The target is elongation factor 1-beta from Nanoarchaeota, possibly a single domain of it.

Target sequence: MGKVIITLRVLPEDQSIEINNLLEKINEKISKIGGKYLQHYLKPIAFGISALEIKFVYPDKEFKEEEFIEEINSIEGISSAEIVNVTLSSL

Starting binder: MKYRAMALDNDTSKLSEPVEFESDGSEREIVLLALEKLKEKGLYGKNFDVLIQYEDDDGDINDIAFFPNPSN

Predicted complex (target, then binder):
Amino acid sequence: MGKVIITLRVLPEDQSIEINNLLEKINEKISKIGGKYLQHYLKPIAFGISALEIKFVYPDKEFKEEEFIEEINSIEGISSAEIVNVTLSSL
Amino acid sequence: MKYRAMALDNDTSKLSEPVEFESDGSEREIVLLALEKLKEKGLYGKNFDVLIQYEDDDGDINDIAFFPNPSN
């Protein structure tokens, strides 16, 4: 067992939400659970709305997804959040 | 197909600048090319993990391989 890469997808409530502010608060939550930010990107969804996808490294321990998503959703300006991928270390 | 390779520094948790390469070969060939490219960039023999990615037509960043530096 080893560390994993977790991909979080976040939908902001509307186009006025400043992505850097969201990212800062999301990274605080990631750090709190022992995760380490890797990279992010915006994925256009439709009609001027973009999802924010964040990849972070999470250590070899139980990932409490439901609790983490609840914390992310508590951030002002987030419409929804979900884990869309988990990449395991090979070897 | 077009891939990108990065070193994840285990001390700082920072990803290196990506190194792009093309391959039509097996996963093994892709891994060996990625390691060669990272070595050329000076990312050799240090405490890092290797991350290899592919961006698909939908704009998703797909993790193809993630593993410890085999030189450790």
């Amino acid at each position: 067992m080893g560390k994993v890469i977790i991909t979080l997808r976040v939908l902001p409530e509307d186009q006025s939400i400043e992505i850097n502010n969201l990212l800062e608060k999301i990274n605080e939550k990631i750090s709190k659970i022992g995760g380490k930010y890797l990279q992010h990107y915006l994925k256009p969804i439709a009609f001027g709305i973009s999802a924010l996808e964040i990849k972070f490294v999470y250590p070899d321990k139980e990932f409490k997804e439901e609790e983490f998503i609840e914390e992310i959703n508590s951030i002002e300006g987030i419409s929804s959040a979900e884990i869309v991928n988990v990449t395991l270390s090979s070897l | 197909m077009k891939y990108r390779a990065m070193a994840l520094d285990n001390d700082t948790s920072k990803l290196s600048e990506p190194v792009e390469f093309e391959s039509d070969g097996s996963e093994r060939e892709i891994v060996l090319l990625a390691l060669e490219k990272l070595k050329e960039k000076g990312l050799y023999g240090k405490n890092f993990d290797v991350l290899i990615q592919y961006e698909d037509d939908d704009g998703d960043i797909n993790d193809i391989a993630f593993f410890p530096n085999p030189s450790n």

All structures and binding effects described here are computed, and none has been measured.

Q: Round 1 makes the edit Ile61Met in the binder's fourth strand. How does it compare with the starting design?

A: Predicted binding is about the same, so the starting design remains the running best. Ile61 lies against the target's Tyr41 and Lys55, with a backbone hydrogen bond to Lys55. Methionine keeps all of this and adds a backbone hydrogen bond to Tyr41. Either nonpolar side chain seems able to cover the aromatic ring and the lysine's hydrocarbon stem.

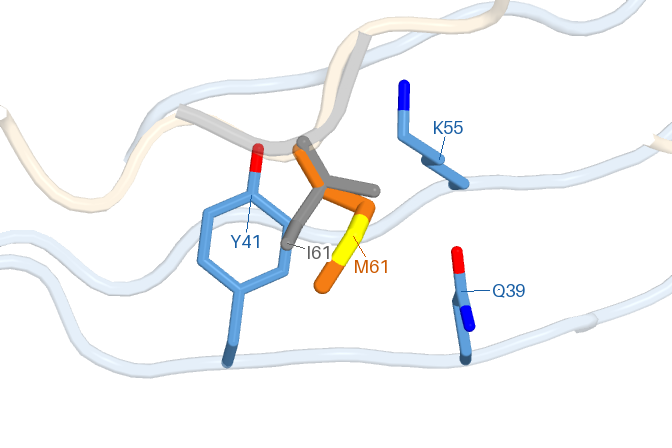
Ile61Met beside the target's Gln39, Tyr41 and Lys55, with the old side chain in gray, the new one in orange and target residues in blue. Only one of the repeated predictions is pictured each time, with dashes for its possible hydrogen bonds; only those that persist from model to model count as bonds in the text.

Q: What follows from Asn69Asp, in a loop near the binder's C-terminus?

A: The modelled interface improves, and Asp69 is carried forward. Neither residue makes steady contact with the target. Elsewhere, the binder's Asp58 gains a backbone hydrogen bond to the target's Lys43, while the binder's Leu51 loses touch with the target's Ile5. The effect may be indirect, as these contacts offer no clear explanation.

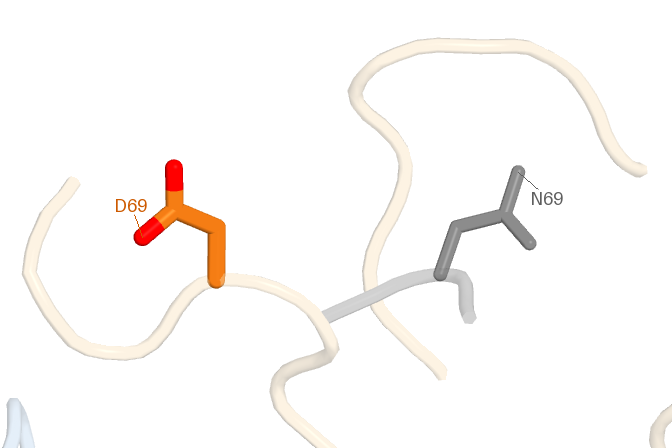
Asn69Asp, with the old binder laid onto the new pose and no target residue close enough to draw.

Q: Glu27Lys reverses a charge in the binder's first helix. What is the effect?

A: This variant is expected to be a weaker binder than the running best. Glu27 rests against the target's Ser90 and hydrogen-bonds to it, whereas lysine finds no lasting partner. The binder's Arg28 and Val31 also leave the target's Leu91, despite some gains along the binder's strands. The carboxylate, a hydrogen-bond acceptor, probably helps hold the target's C-terminal tail against the helix.

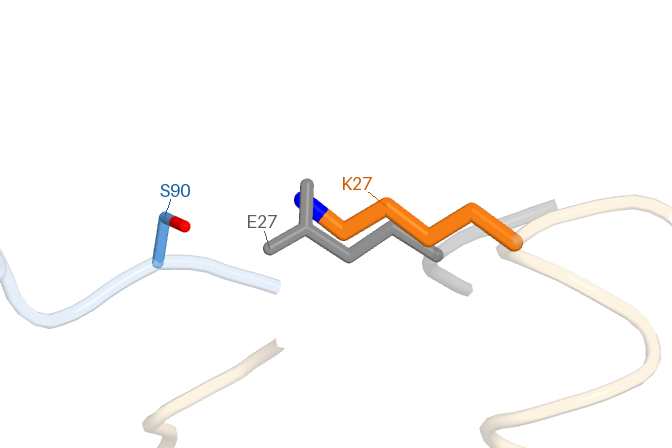
Glu27Lys and the target's Ser90.

Q: How does Leu15Met, in a binder loop, fare?

A: The modelled interface is essentially unchanged, and leucine stays. Both side chains touch the target's Leu38, as suits nonpolar residues of similar size. The backbone hydrogen bond from the binder's Asp58 to the target's Lys43 disappears at no evident cost, which cautions against crediting it for round 2.

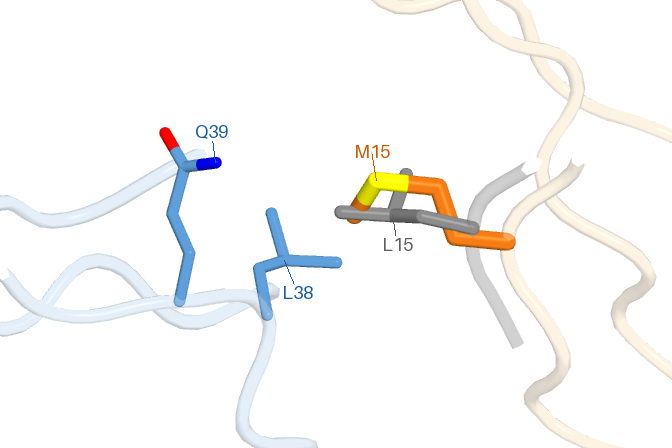
Leu15Met with the target's Leu38 and Gln39.

Q: Leu8Arg puts a positive charge on the binder's first strand. What happens?

A: The result is expected to be a stronger binder and becomes the running best. Leu8 touches the target's Leu38. Arg8 instead reaches the target's Val57, and the binder's Leu51 takes up the contact with Leu38. Arginine's long stem can serve as a nonpolar surface, and the rearrangement apparently outweighs bringing its charge near the target's similarly charged Lys3.

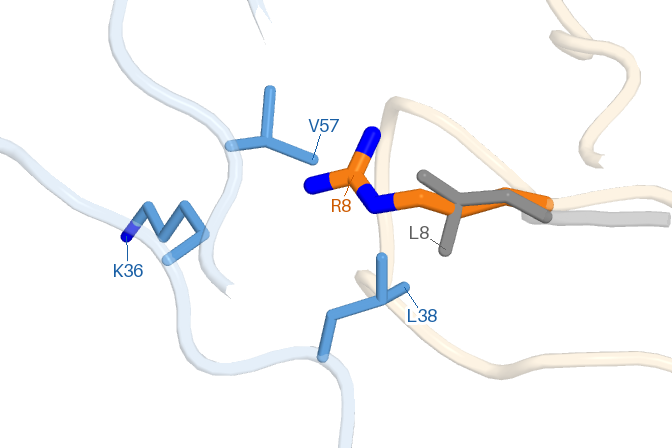
Leu8Arg with the target's Lys36, Leu38 and Val57.

Q: What does Val31Ala do in the binder's first helix?

A: The modelled interface deteriorates sharply, and the edit is dropped. Val31 sits against the target's Leu91, but with alanine the binder cannot be placed reliably on the target. A lone methyl group is probably too small to support that leucine, although no dependable structure is available to show it.

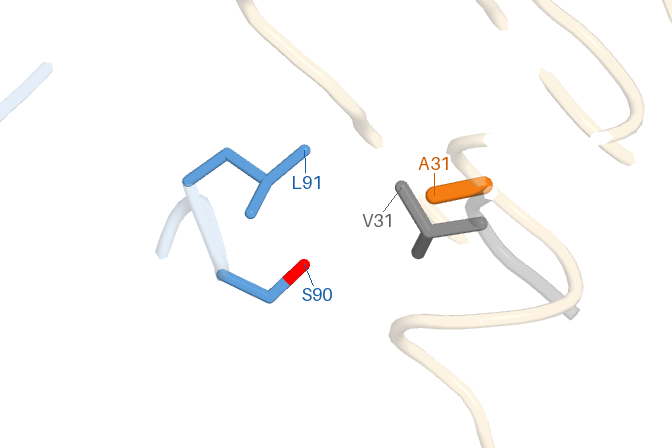
Val31Ala near the target's Ser90 and Leu91.

Q: Round 7 makes the loop edit Leu15Met again, now with Arg8 in the binder. How does it compare?

A: This time a weaker binder is expected, so Leu15 is kept. Methionine fails to hold leucine's contact with the target's Leu38, and the binder's Arg8 comes away from the target's Val57. The contrast with round 4 suggests that an edit's effect depends on its neighbours, here the residue at binder position 8.

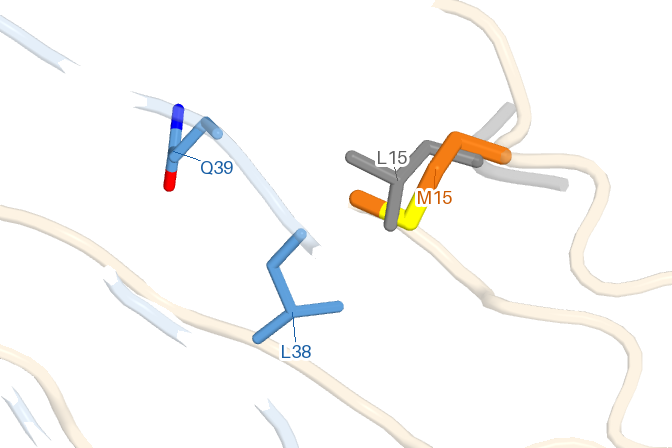
Leu15Met alongside the target's Leu38 and Gln39.

Q: What comes of Phe48Lys, in the binder's third strand?

A: Predicted binding holds level, and the running best stands. Neither side chain engages the target steadily, which may explain why so large a chemical change matters so little. Other shifts seem to cancel: the binder's Ser13 hydrogen-bonds to the backbone of the target's Tyr37 and its Leu51 regains the target's Ile5, while its Leu15 leaves the target's Leu38.

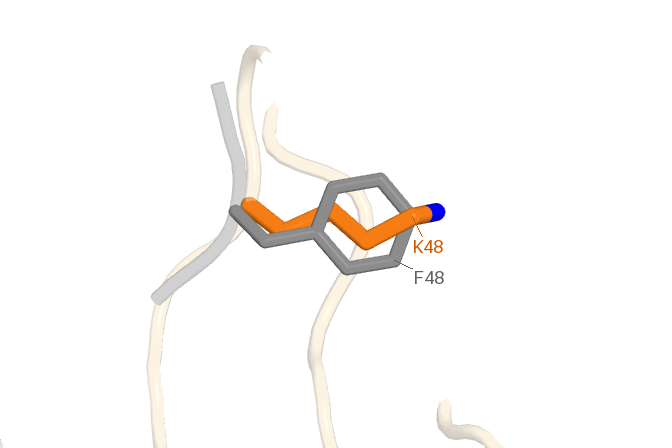
Phe48Lys, with no target residue near enough to be shown.

Q: Phe66Leu removes an aromatic ring from the binder's fourth strand. What is the outcome?

A: The modelled interface deteriorates, so phenylalanine stays. Leucine touches the target's Leu91 just as Phe66 does, and the losses appear elsewhere. The binder's Glu27, Arg28 and Asp60 stop nestling against the target's Ser90, Leu91 and Lys43, respectively. The larger ring may help shape the site that receives the target's tail.

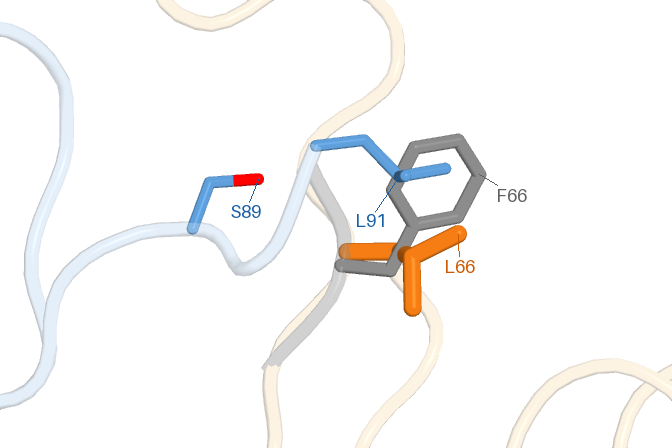
Phe66Leu with the target's Ser89 and Leu91.

Q: How does the binder respond to Val31Tyr in its first helix?

A: It is expected to be a much weaker binder, and Val31 is retained. Tyrosine loses valine's contact with the target's Leu91. The binder's Glu27 also fits less closely against the target's Ser90, and its Pro70 loses a backbone hydrogen bond with the target's Lys3. Since both alanine and tyrosine fare badly, the position appears to need a nonpolar side chain close to valine in size.

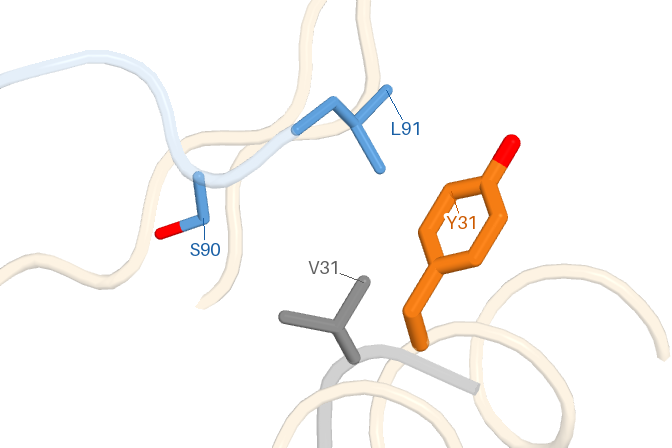
Val31Tyr next to the target's Ser90 and Leu91.

Q: What does Leu51Phe bring to the binder's third strand?

A: The modelled interface improves, making this the new running best. Leu51 touches only the target's Leu38, while phenylalanine spans Ile5, Leu38 and Val57. A broad ring plausibly covers this hydrophobic patch of the target's sheet more fully.

The binder's Arg8 also moves away from the target's Val57 and positively charged Lys3, lying along Lys36 and hydrogen-bonding to the backbone of Tyr37. The binder's Ser13 gains a hydrogen bond to the target's Lys36, while its Asn10 loses one to the target's Lys3.

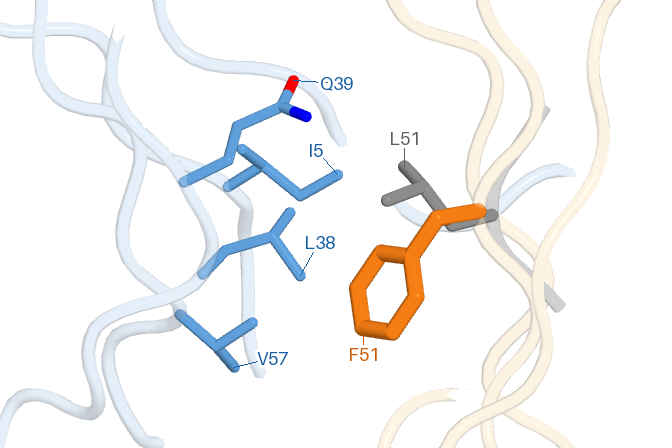
Leu51Phe among the target's Ile5, Leu38, Gln39 and Val57.

Q: What is the effect of Asp63Ser, in the binder's fourth strand?

A: A far weaker binder is expected, and the edit is discarded. Asp63 forms a salt bridge with the target's Lys55 and fits against Ile5 and Thr87. With serine, no trustworthy binding arrangement emerges. A short, neutral side chain cannot pair with the lysine's charge, which suggests that this salt bridge anchors the strand.

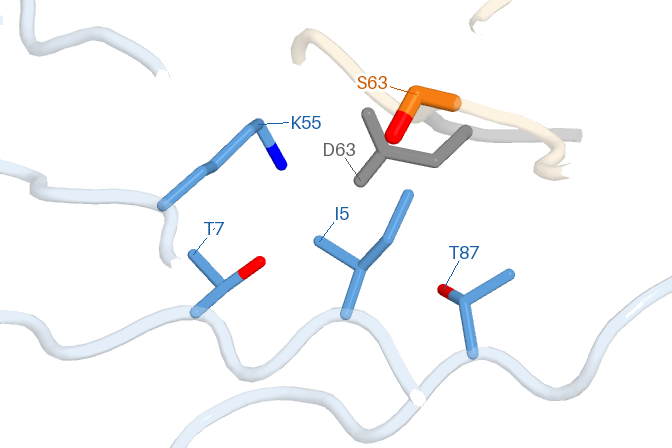
Asp63Ser, with the variant laid onto the earlier design's pose, beside the target's Ile5, Thr7, Lys55 and Thr87.

Q: Glu27Leu makes a position in the binder's first helix nonpolar. How does it fare?

A: The modelled interface deteriorates severely, so Glu27 remains. Leucine cannot make glutamate's hydrogen bond to the target's Ser90, and the binder's position on the target becomes uncertain. Neither lysine nor leucine can accept a hydrogen bond with its side chain, so both results fit a need for an acceptor here.

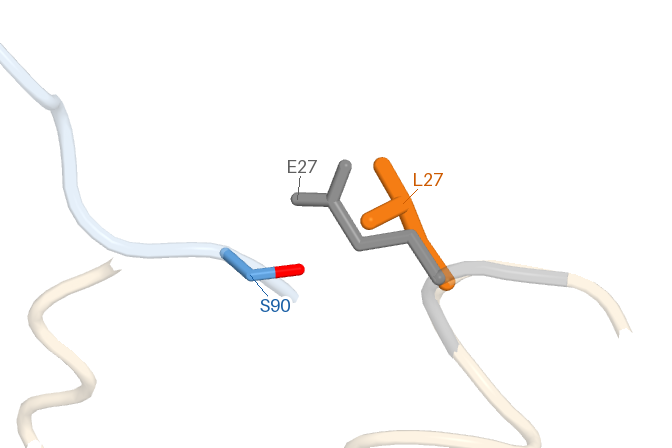
Glu27Leu, with the variant laid onto the earlier design's pose, near the target's Ser90.

Q: What happens with Phe67Ile, in the loop after the binder's fourth strand?

A: The variant is expected to be a much weaker binder and is set aside. Phe67 lies among the target's Lys3, Val4, Ile5 and Ser89, with a backbone hydrogen bond to Ser89. Isoleucine merely grazes the target's Ser90.

The binder's Phe66 shifts onto the target's Lys3, Ile5 and Val57, but its Arg28 and Val31 lose the target's Leu91, and its Ala65 loses Ile5. The ring at position 67 seems to keep the surrounding contacts aligned by filling the space between the target's first strand and its tail.

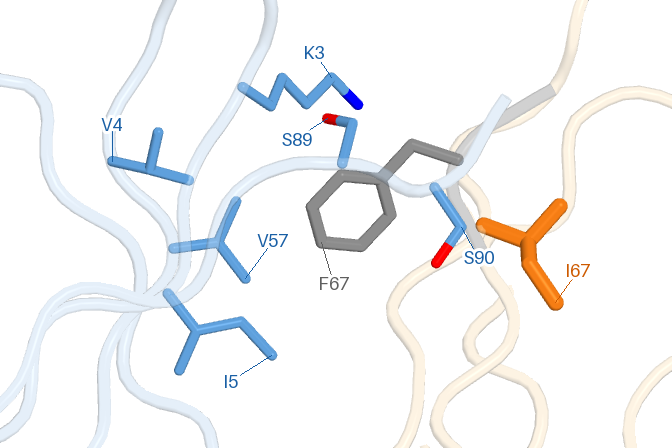
Phe67Ile with the target's Lys3, Val4, Ile5, Val57, Ser89 and Ser90.

Q: Arg8Ser shortens a side chain on the binder's first strand. What follows?

A: The modelled interface deteriorates, and arginine is kept. Arg8 runs along the target's Lys36 and hydrogen-bonds to the backbone of Tyr37, while serine makes no steady contact. Arginine outperforms both leucine and serine, though in different backgrounds, so its long reach and polar tip probably both help.

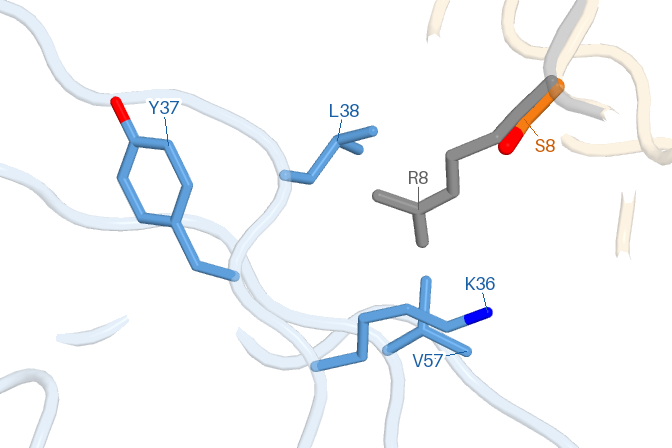
Arg8Ser with the target's Lys36, Tyr37, Leu38 and Val57.

Q: What does Gly59Met do in the binder's fourth strand?

A: Predicted binding scarcely changes, and the running best stays. Glycine has no steady contact, and methionine only brushes the target's Tyr41, apparently too lightly to matter.

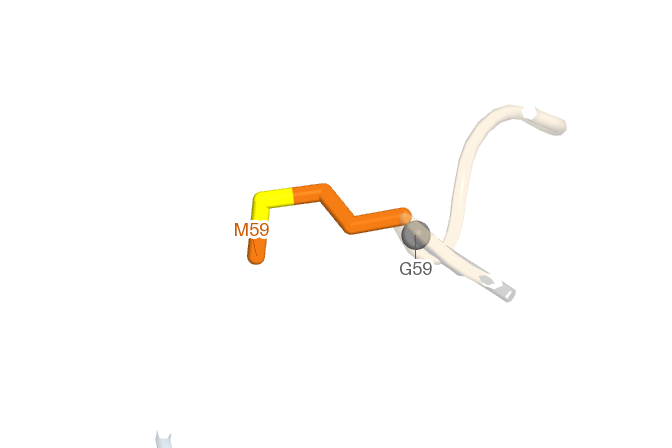
Gly59Met, with no target residue within drawing range.

The best design overall comes from round 11 and carries Leu8Arg, Leu51Phe and Asn69Asp. It is expected to be a far stronger binder than the starting design, and its interface is modelled with confidence.

Final binder: MKYRAMARDNDTSKLSEPVEFESDGSEREIVLLALEKLKEKGLYGKNFDVFIQYEDDDGDINDIAFFPDPSN

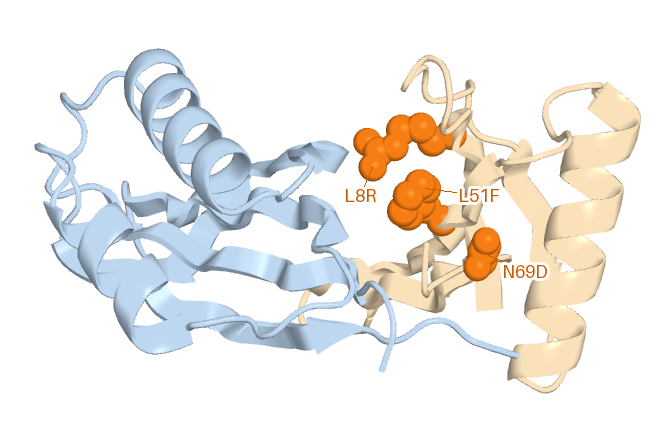
The whole final complex, with the target in pale blue, the binder in pale orange and side chains that differ from the start as orange spheres.

The predictions favor a binder that covers the target's sheet and holds its C-terminal tail. On the sheet, they favor an aromatic ring at binder position 51 over the target's Ile5, Leu38 and Val57, with leucine at 15 beside Leu38. They also favor arginine at 8 for the target's Lys36 and Tyr37, and aspartate at 63 for its Lys55. Isoleucine and methionine serve equally at 61, and aspartate is preferred to asparagine at 69 for unclear reasons.

At the tail, the models favor glutamate at binder position 27 for the target's Ser90, valine at 31 and phenylalanine at 66 for its Leu91, and phenylalanine at 67 between its first strand and Ser89. The edits to avoid are those that remove the carboxylate at 27 or 63, shorten Arg8, make position 31 much smaller or larger, or swap the ring at 66 or 67 for an aliphatic side chain.